Interviewer: The target is the tail fiber protein from Brucesealvirus: MIDLGKVKGEDAVVNSNHNGLLGMVTLNDKTCLQWGYFTITKGNTWERVNINVPYKDDNYNIQVTEYYVDGYKPVYIGNIDKAGFSVSTDGDIDAPGGKQNIYWFCIGVVE

The starting nanobody, numbered sequentially like the target, is: QVQLQESGGGLVQAGGSLRLSCAASGSISSDNYVGWYRQAPGKQREFVAISTPFVIAYAGSVKGRFTISRDNAKNTVYLQMNSLEPEDTAVYYCNVQKDFRNYWGQGTQVTVSA

Computed backbone of the complex, before any changes:
């Protein structure tokens, strides 16, 4: 019988931290889930997004979704390395303050 | 808006030390990402050291030799580089992420002679 009423978090989760819109959870198999928020300030150029914890290499999954402020513009990812990636969008950004906001989420393996 | 200016680069013999500084025009705090990257001629930019709100981490090639630190009262980020090797020759860039935006410095040249 599997006892599902007790989860031994310290055996499965080796690190967990939340800091506002940022956070991360590292599991005992070195899988690391992390998330954050970023403001794109220019269109048609790449802007760096630093992640919370570096992965062992650049083979990690990245998901981004625009939080609507003004305009419906796509969000692109590129220039991936183990400490982050870049984002871009099309054209001039007409949002108040000249920005587009994104939520990002990553899954990968840490050292 | 944050503007970054690196200094402290130069020519040094292998085994030597340098300390890079990065002056920020705005305040930085422990909640901000600060980091150092480098790019050697003909190579891609590579991660060297970061201090995030969660961790301090180093590239494997510099771990134990380089130390990132900061003085938030002076809005300055440092990279102490010890036991320098010719393979550390590169332009070093300061990087700050603040208020969910990312900023880069212009870079400072480090050259390590055999």
């Amino acid at each position: 019988m599997i006892d599902l009423g007790k989860v031994k978090g310290e055996d499965a989760v080796v690190n967990s931290n939340h800091n506002g819109l940022l956070g991360m959870v590292t599991l005992n198999d070195k899988t690391c889930l992390q998330w954050g928020y970023f403001t794109i300030t220019k269109g048609n150029t790449w802007e760096r997004v630093n992640i919370n914890v570096p992965y062992k290499d650049d083979n990690y999954n990245i998901q981004v979704t625009e939080y609507y402020v003004d305009g419906y513009k796509p969000v692109y990812i590129g220039n991936i390395d183990k400490a982050g990636f870049s984002v871009s969008t099309d054209g001039d950004i007409d949002a108040p303050g000249g920005k587009q906001n994104i939520y990002w989420f990553c899954i990968g393996v840490v050292e | 808006q944050v503007q970054l200016q690196e200094s402290g680069g130069g020519l040094v013999q292998a085994g030597g030390s340098l300390r890079l500084s990065c002056a920020a025009s705005g305040s930085i705090s422990s909640d901000n990402y600060v980091g150092w990257y480098r790019q050697a001629p003909g190579k891609q930019r590579e991660f060297v050291a970061i201090s995030t709100p969660f961790v301090i981490a180093y590239a494997g090639s510099v771990k134990g030799r380089f130390t990132i630190s900061r003085d938030n009262a002076k809005n300055t980020v440092y990279l102490q580089m010890n036991s320098l090797e010719p393979e550390d020759t590169a332009v070093y860039y300061c990087n700050v992420q603040k208020d969910f935006r990312n900023y880069w410095g212009q870079g400072t040249q480090v050259t390590v002679s055999a």

Designer: Every structure and binding outcome here is a computer prediction, not a measurement.

Interviewer: After Y33->F, R101->V and N102->P in the nanobody, does binding go down?

Designer: Yes, predicted binding falls sharply. In the starting design, our baseline, Y33 hydrogen-bonds to target N52, R101 lies against target T39 and T41, and N102 bonds to the backbone of target R48. The substitutions strip polar groups from all three, but the variant has no reliable pose to show which change matters.

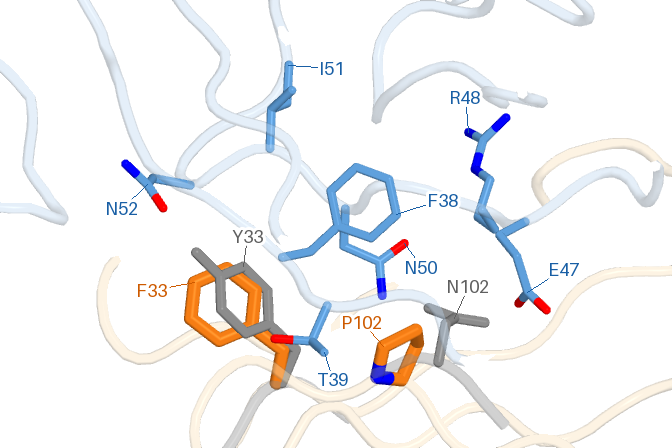
Y33->F and N102->P near target F38, R48, N50 and N52, with old side chains gray, new ones orange and target residues blue. In every panel, a dashed line is a polar contact in that particular model; the discussion ignores those that don't recur across predictions.

Interviewer: Should I expect P53->F with F54->Y to boost binding?

Designer: No, expect a steep decline. In CDR2, P53 has no steady contact, while F54 rests on target N17, L22, M24 and N52. A hydroxyl may suit that partly greasy patch poorly, or losing proline may reshape the loop. The model cannot place this variant with confidence.

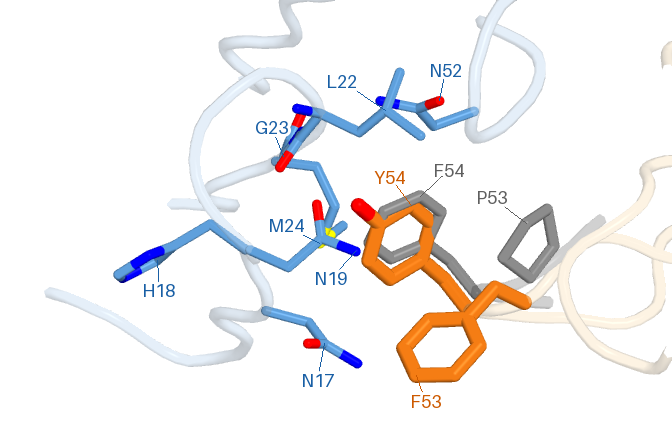
F54->Y and P53->F beside target N17, L22, M24 and N52.

Interviewer: Would A57->S with F100->Y bind more weakly than the baseline, or more strongly?

Designer: More weakly, the model predicts. A57 touches target P54. F100, in CDR3, sits among target L21, L22, Y37 and F38 and pairs backbone to backbone with target T39. Each substitution adds only a hydroxyl, and with the pose uncertain, the contacts don't explain the decline.

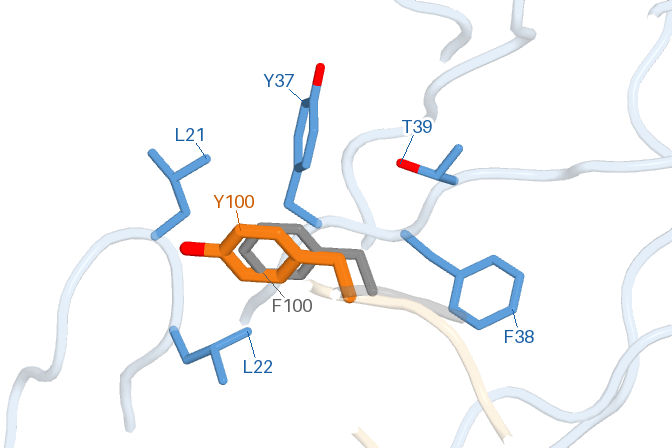
F100->Y among target L21, L22, Y37, F38 and T39.

Interviewer: Can you tell me whether T52->G with A57->T improves affinity?

Designer: No, predicted affinity drops a long way. The binder's T52 hydrogen-bonds to the backbone of target N52. Glycine has no hydroxyl to offer and may loosen CDR2, while threonine adds a branch beside target P54. Either could contribute, as no dependable pose emerges.

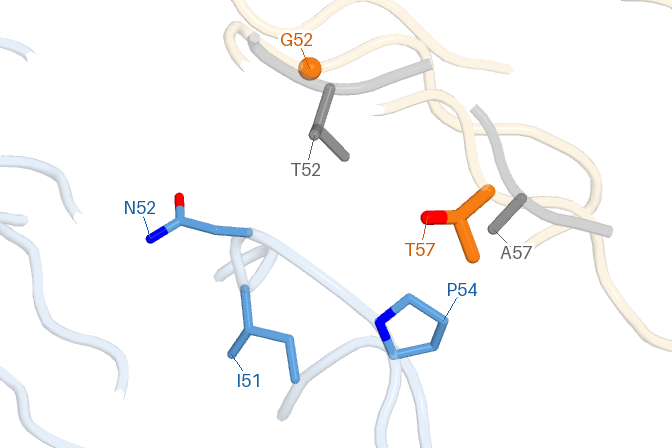
A57->T and T52->G near target I51, N52 and P54.

Interviewer: Does binding fall after N95->H, R101->I and N102->W?

Designer: Yes, heavily in the prediction. N95 hydrogen-bonds to target N50, R101 touches target T39 and T41, and N102 fits against target F38 and R48. Swapping two compact amides for rings could crowd those strands, though the variant's placement is too uncertain to confirm it.

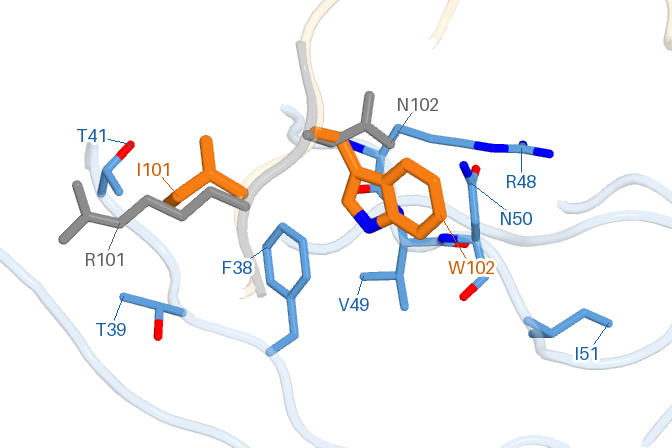
N102->W and R101->I, laid onto the baseline pose, near target F38, T39, T41 and R48.

Interviewer: Is a boost likely from A57->S with R101->G?

Designer: No, a large decline is predicted, with no trustworthy pose. Serine changes little in size beside target P54, but glycine removes the whole side chain that meets target T39 and T41. That lost packing, or a floppier CDR3, may be costly, although A57->S also featured in an earlier decline.

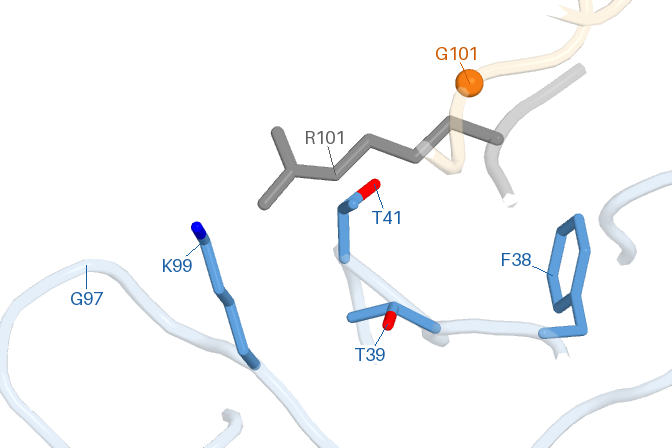
R101->G near target F38, T39 and T41.

Interviewer: Is Y33->R with Q97->N weaker or stronger?

Designer: Much weaker, most likely. In CDR1, Y33 covers target L22, N50, I51 and N52, and arginine trades its ring for a flexible, charged chain. Q97 touches target F38 and bonds to the backbone of target N50, which the shorter asparagine may not reach. Both are inferences, since the model settles on no arrangement.

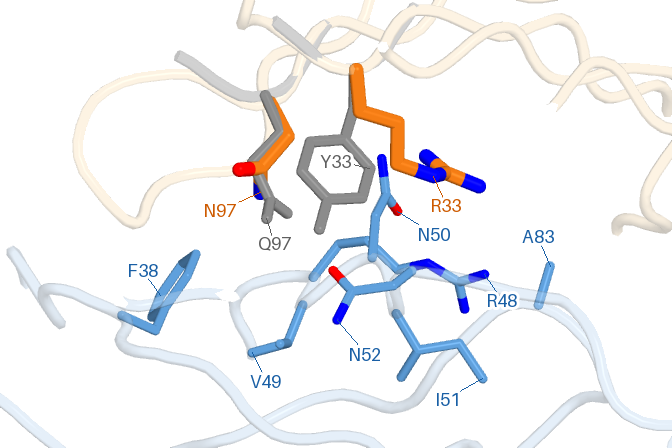
Y33->R and Q97->N, laid onto the baseline pose, near target F38, N50, I51 and N52.

Interviewer: Do Y33->N, Q97->N and F100->Y improve affinity?

Designer: No, computed affinity drops greatly, and the pose is again unresolved. F100 keeps a ring for the target's L21 and L22 patch, but the variant shares two features with the last: no ring at 33 and a shorter reach from 97 toward target N50. I suspect those, without being able to separate them. The starting design remains the baseline.

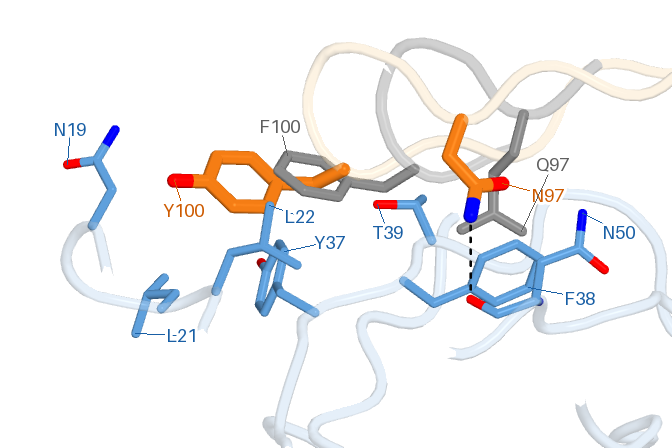
F100->Y and Q97->N near target L21, L22, F38 and N50.

Interviewer: With Y33->F, F100->Y and R101->V, does binding go down?

Designer: No, predicted binding goes up, and this becomes the baseline. F33 keeps the packing on target L22, N50, I51 and N52 without the hydrogen bond. Y100 retains the hydrophobic contacts and the backbone pairing with target T39, and V101 covers target T39 and T41 with a compact, uncharged side chain. The binder's D31 also gains a hydrogen bond to target N19.

All three substitutions appeared in weaker variants, so their effects seem to depend on their company, and none can take the credit alone.

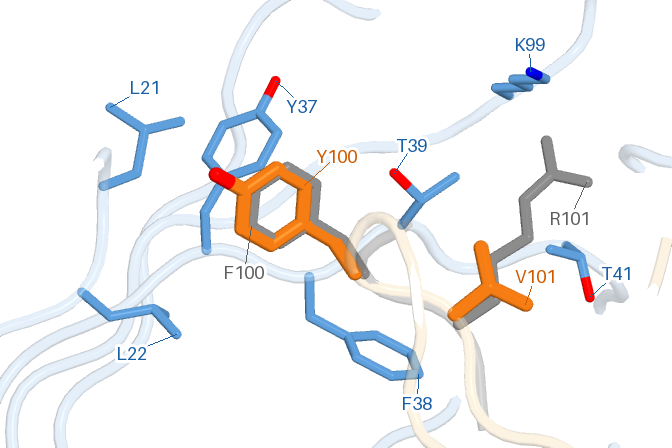
F100->Y and R101->V against target L21, L22, Y37, F38, T39 and T41.

Interviewer: Should I expect a boost from N32->D, A57->S and V101->T?

Designer: Yes, a boost is predicted, and all three carry forward, though the contacts hardly explain it. Position 32 has no steady contact before or after, and S57 meets target P54 as alanine did. T101 only grazes target F38, T39 and T41. The binder's I50 picks up target N50, while its Y37 loses a hydrogen bond to that residue.

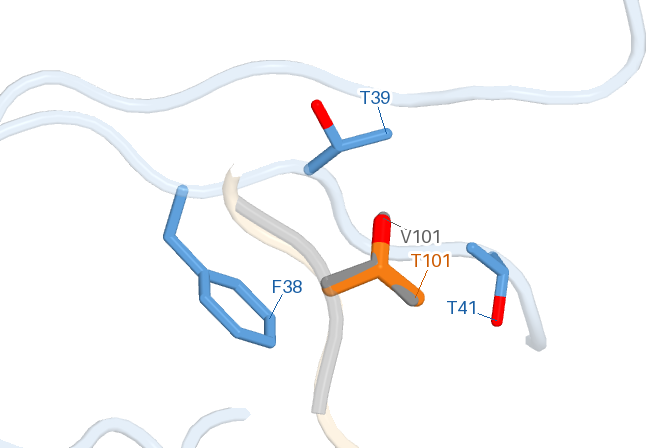
V101->T beside target F38, T39 and T41.

Interviewer: Would D31->T, F54->H and Y100->F bind more weakly or more strongly?

Designer: Far more weakly, by prediction, with no convincing pose. Threonine removes the carboxylate that bonds to target N19, and histidine puts a smaller, polar ring against target N17, N19, L22 and N52. Phenylalanine at 100 already fitted the starting design, so I lean toward the other two as causes.

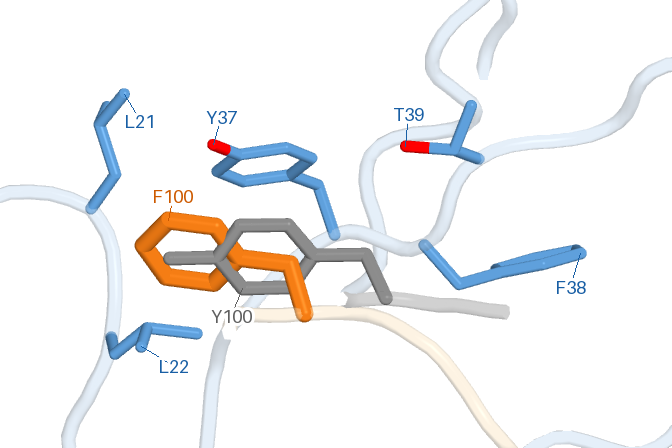
Y100->F among target L21, L22, Y37, F38 and T39.

Interviewer: Tell me whether F33->Q, I50->W and Y100->M improve affinity.

Designer: No, modelled affinity falls steeply. The variant gives up two rings, one on target L22, N50 and N52, the other on target L21, L22, Y37 and F38. It also puts a bulky tryptophan where I50 meets target N50. Lost flat packing and crowding are both plausible, but there is no firm pose to check.

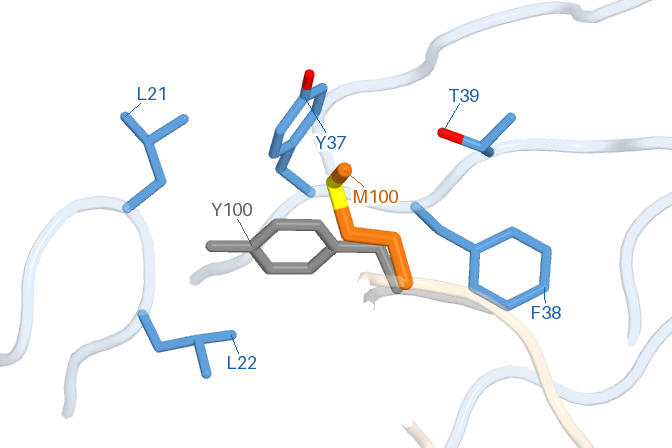
Y100->M near target L21, L22, Y37 and F38.

Interviewer: After S29->T and T101->V, does binding decrease?

Designer: No, it rises in the prediction, giving a new baseline. Position 29 makes no steady contact either way. Valine replaces threonine's hydroxyl with a methyl, turning a glancing touch into packing on target T39 and T41, perhaps helped by their own methyl groups. Still, the reverse substitution was part of an earlier gain, so I can't credit valine alone.

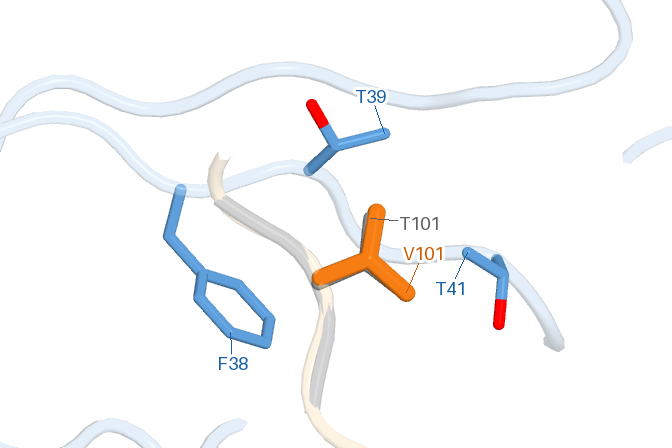
T101->V beside target F38, T39 and T41.

Interviewer: Should I expect I50->G, S57->H and N102->P to boost binding?

Designer: Yes, a boost is likely, and the baseline takes all three. H57 reaches target A83 as well as P54. P102 gives up the bond to the backbone of target R48 and lies against target F38 and T41. G50 no longer touches target N50, but the binder's Y37 regains its hydrogen bond there.

Elsewhere, the binder's P53 now meets target N19 and L22, its F33 leaves target L22 and N52, and its F47 leaves target K82. This suggests the interface settles differently, perhaps using the room glycine frees. N102->P also belonged to the much weaker first variant, so context appears to matter again.

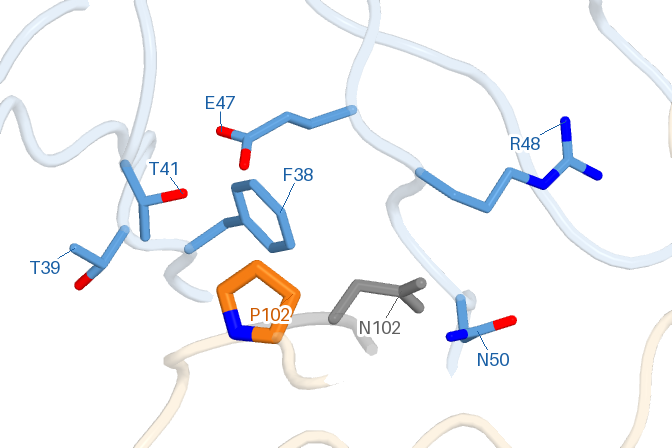
N102->P near target F38, T41 and R48.

Interviewer: Is F54->W with V55->R weaker or stronger than that baseline?

Designer: Much weaker, most likely. F54 now nestles among target N17, H18, N19, L22, M24 and N52, where tryptophan may be too large. The binder's V55 makes a hydrophobic contact with target V53, which a charged arginine may match poorly. The model offers no secure placement.

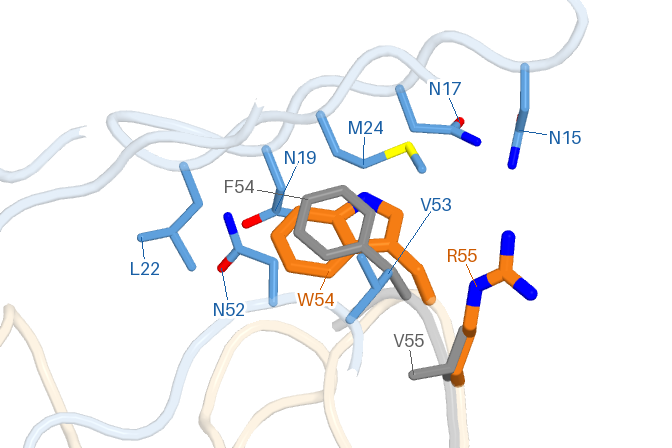
F54->W and V55->R, laid onto the baseline pose, near target N17, L22, M24 and V53.

Interviewer: Does F54->D with V55->S improve affinity?

Designer: No, predicted affinity drops sharply, and the pose is unreliable. Both side chains become smaller and polar, probably leaving target L22, M24 and V53 poorly covered. Burying aspartate's charge there could add to the cost.

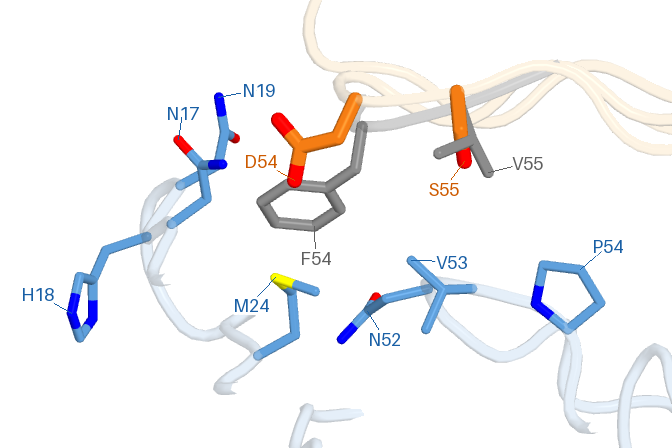
F54->D and V55->S, laid onto the baseline pose, near target N17, M24, N52 and V53.

Interviewer: Does binding go down with H57->S, Y100->F and V101->I?

Designer: Yes, the model has it going down. S57 keeps target P54 but loses A83. The baseline's Y100 hydrogen-bonds to the backbone of target L21, and F100 loses that bond, though it adds packing on target F38. I101 touches target T39 just as valine does. The binder's P53 and F54 also lose target N19 and H18, respectively. Several small losses may add up.

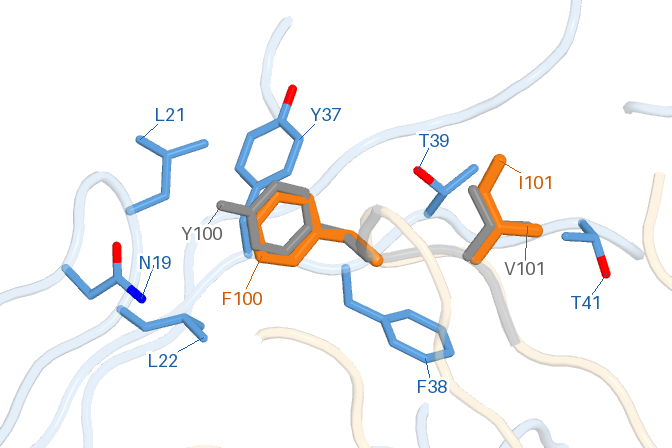
Y100->F and V101->I near target L21, L22, F38 and T39.

Interviewer: Should I expect F54->D with N95->Y to help?

Designer: No, expect a large decline, with no credible pose. Aspartate again removes the ring from the patch around target L22 and M24. Tyrosine is much larger than N95 and may be unable to keep its hydrogen bond to target N50.

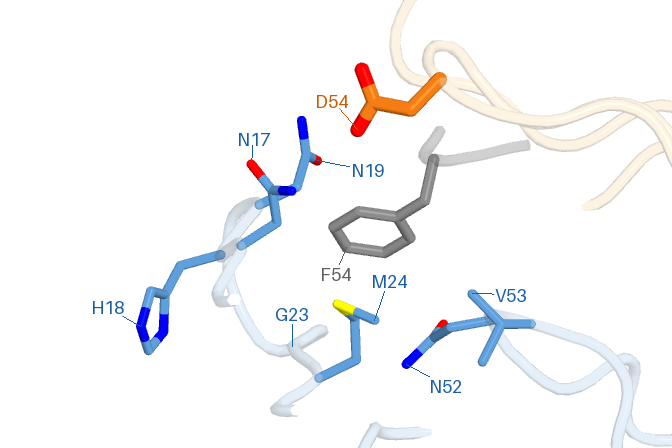
F54->D, laid onto the baseline pose, near target N17, H18, N19, M24 and N52.

Interviewer: Would N95->L, Q97->P and P102->L bind more weakly or more strongly?

Designer: Far more weakly, the model predicts. N95 and Q97 both hydrogen-bond to target N50, and Q97 also bonds to its backbone. Leucine and proline side chains can do neither. Moving proline from 102, beside target F38 and T41, to 97 could also distort CDR3, though the pose is too doubtful to tell.

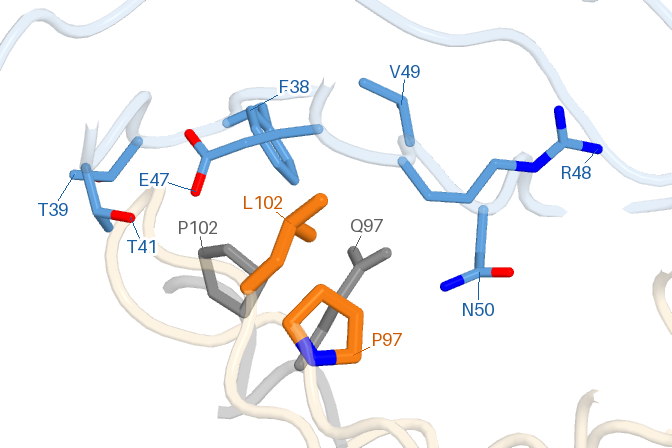
Q97->P and P102->L, laid onto the baseline pose, near target F38, T41 and N50.

Interviewer: Which design comes out best overall?

Designer: The baseline set by I50->G, S57->H and N102->P: QVQLQESGGGLVQAGGSLRLSCAASGSITSDDFVGWYRQAPGKQREFVAGSTPFVIHYAGSVKGRFTISRDNAKNTVYLQMNSLEPEDTAVYYCNVQKDYVPYWGQGTQVTVSA

Relative to the start, it carries S29->T, N32->D, Y33->F, I50->G, A57->H, F100->Y, R101->V and N102->P. It is predicted to bind far better, with a confidently modelled interface.

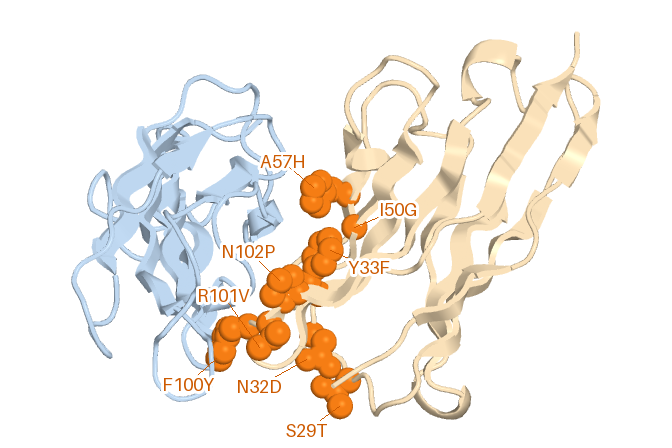
The final complex, with the target pale blue, the binder pale orange and side chains that differ from the start as orange spheres.

Interviewer: What does this target want from a binder?

Designer: The predictions favor two aromatic anchors: phenylalanine at binder position 54, against target N17 to N19, L22, M24 and N52, and tyrosine at 100, against target L21, L22 and Y37, with hydrogen bonds to the backbones of target L21 and T39.

They also favor polar partners for the target's asparagines. The binder's N95, Q97 and Y37 bond to target N50, its T52 to the backbone of target N52, and its D31 to target N19. Around these, the preferred design keeps a ring at 33, valines at 55 and 101 for target V53 and T39, histidine at 57 for target P54 and A83, glycine at 50 and proline at 102.

The predictions argue against replacing F54, losing the ring at 33 or 100, putting polar side chains at 55, or disturbing T52, N95 and Q97. Every variant changes several residues, so these preferences apply to combinations, and a substitution that accompanies a loss in one setting can accompany a gain in another.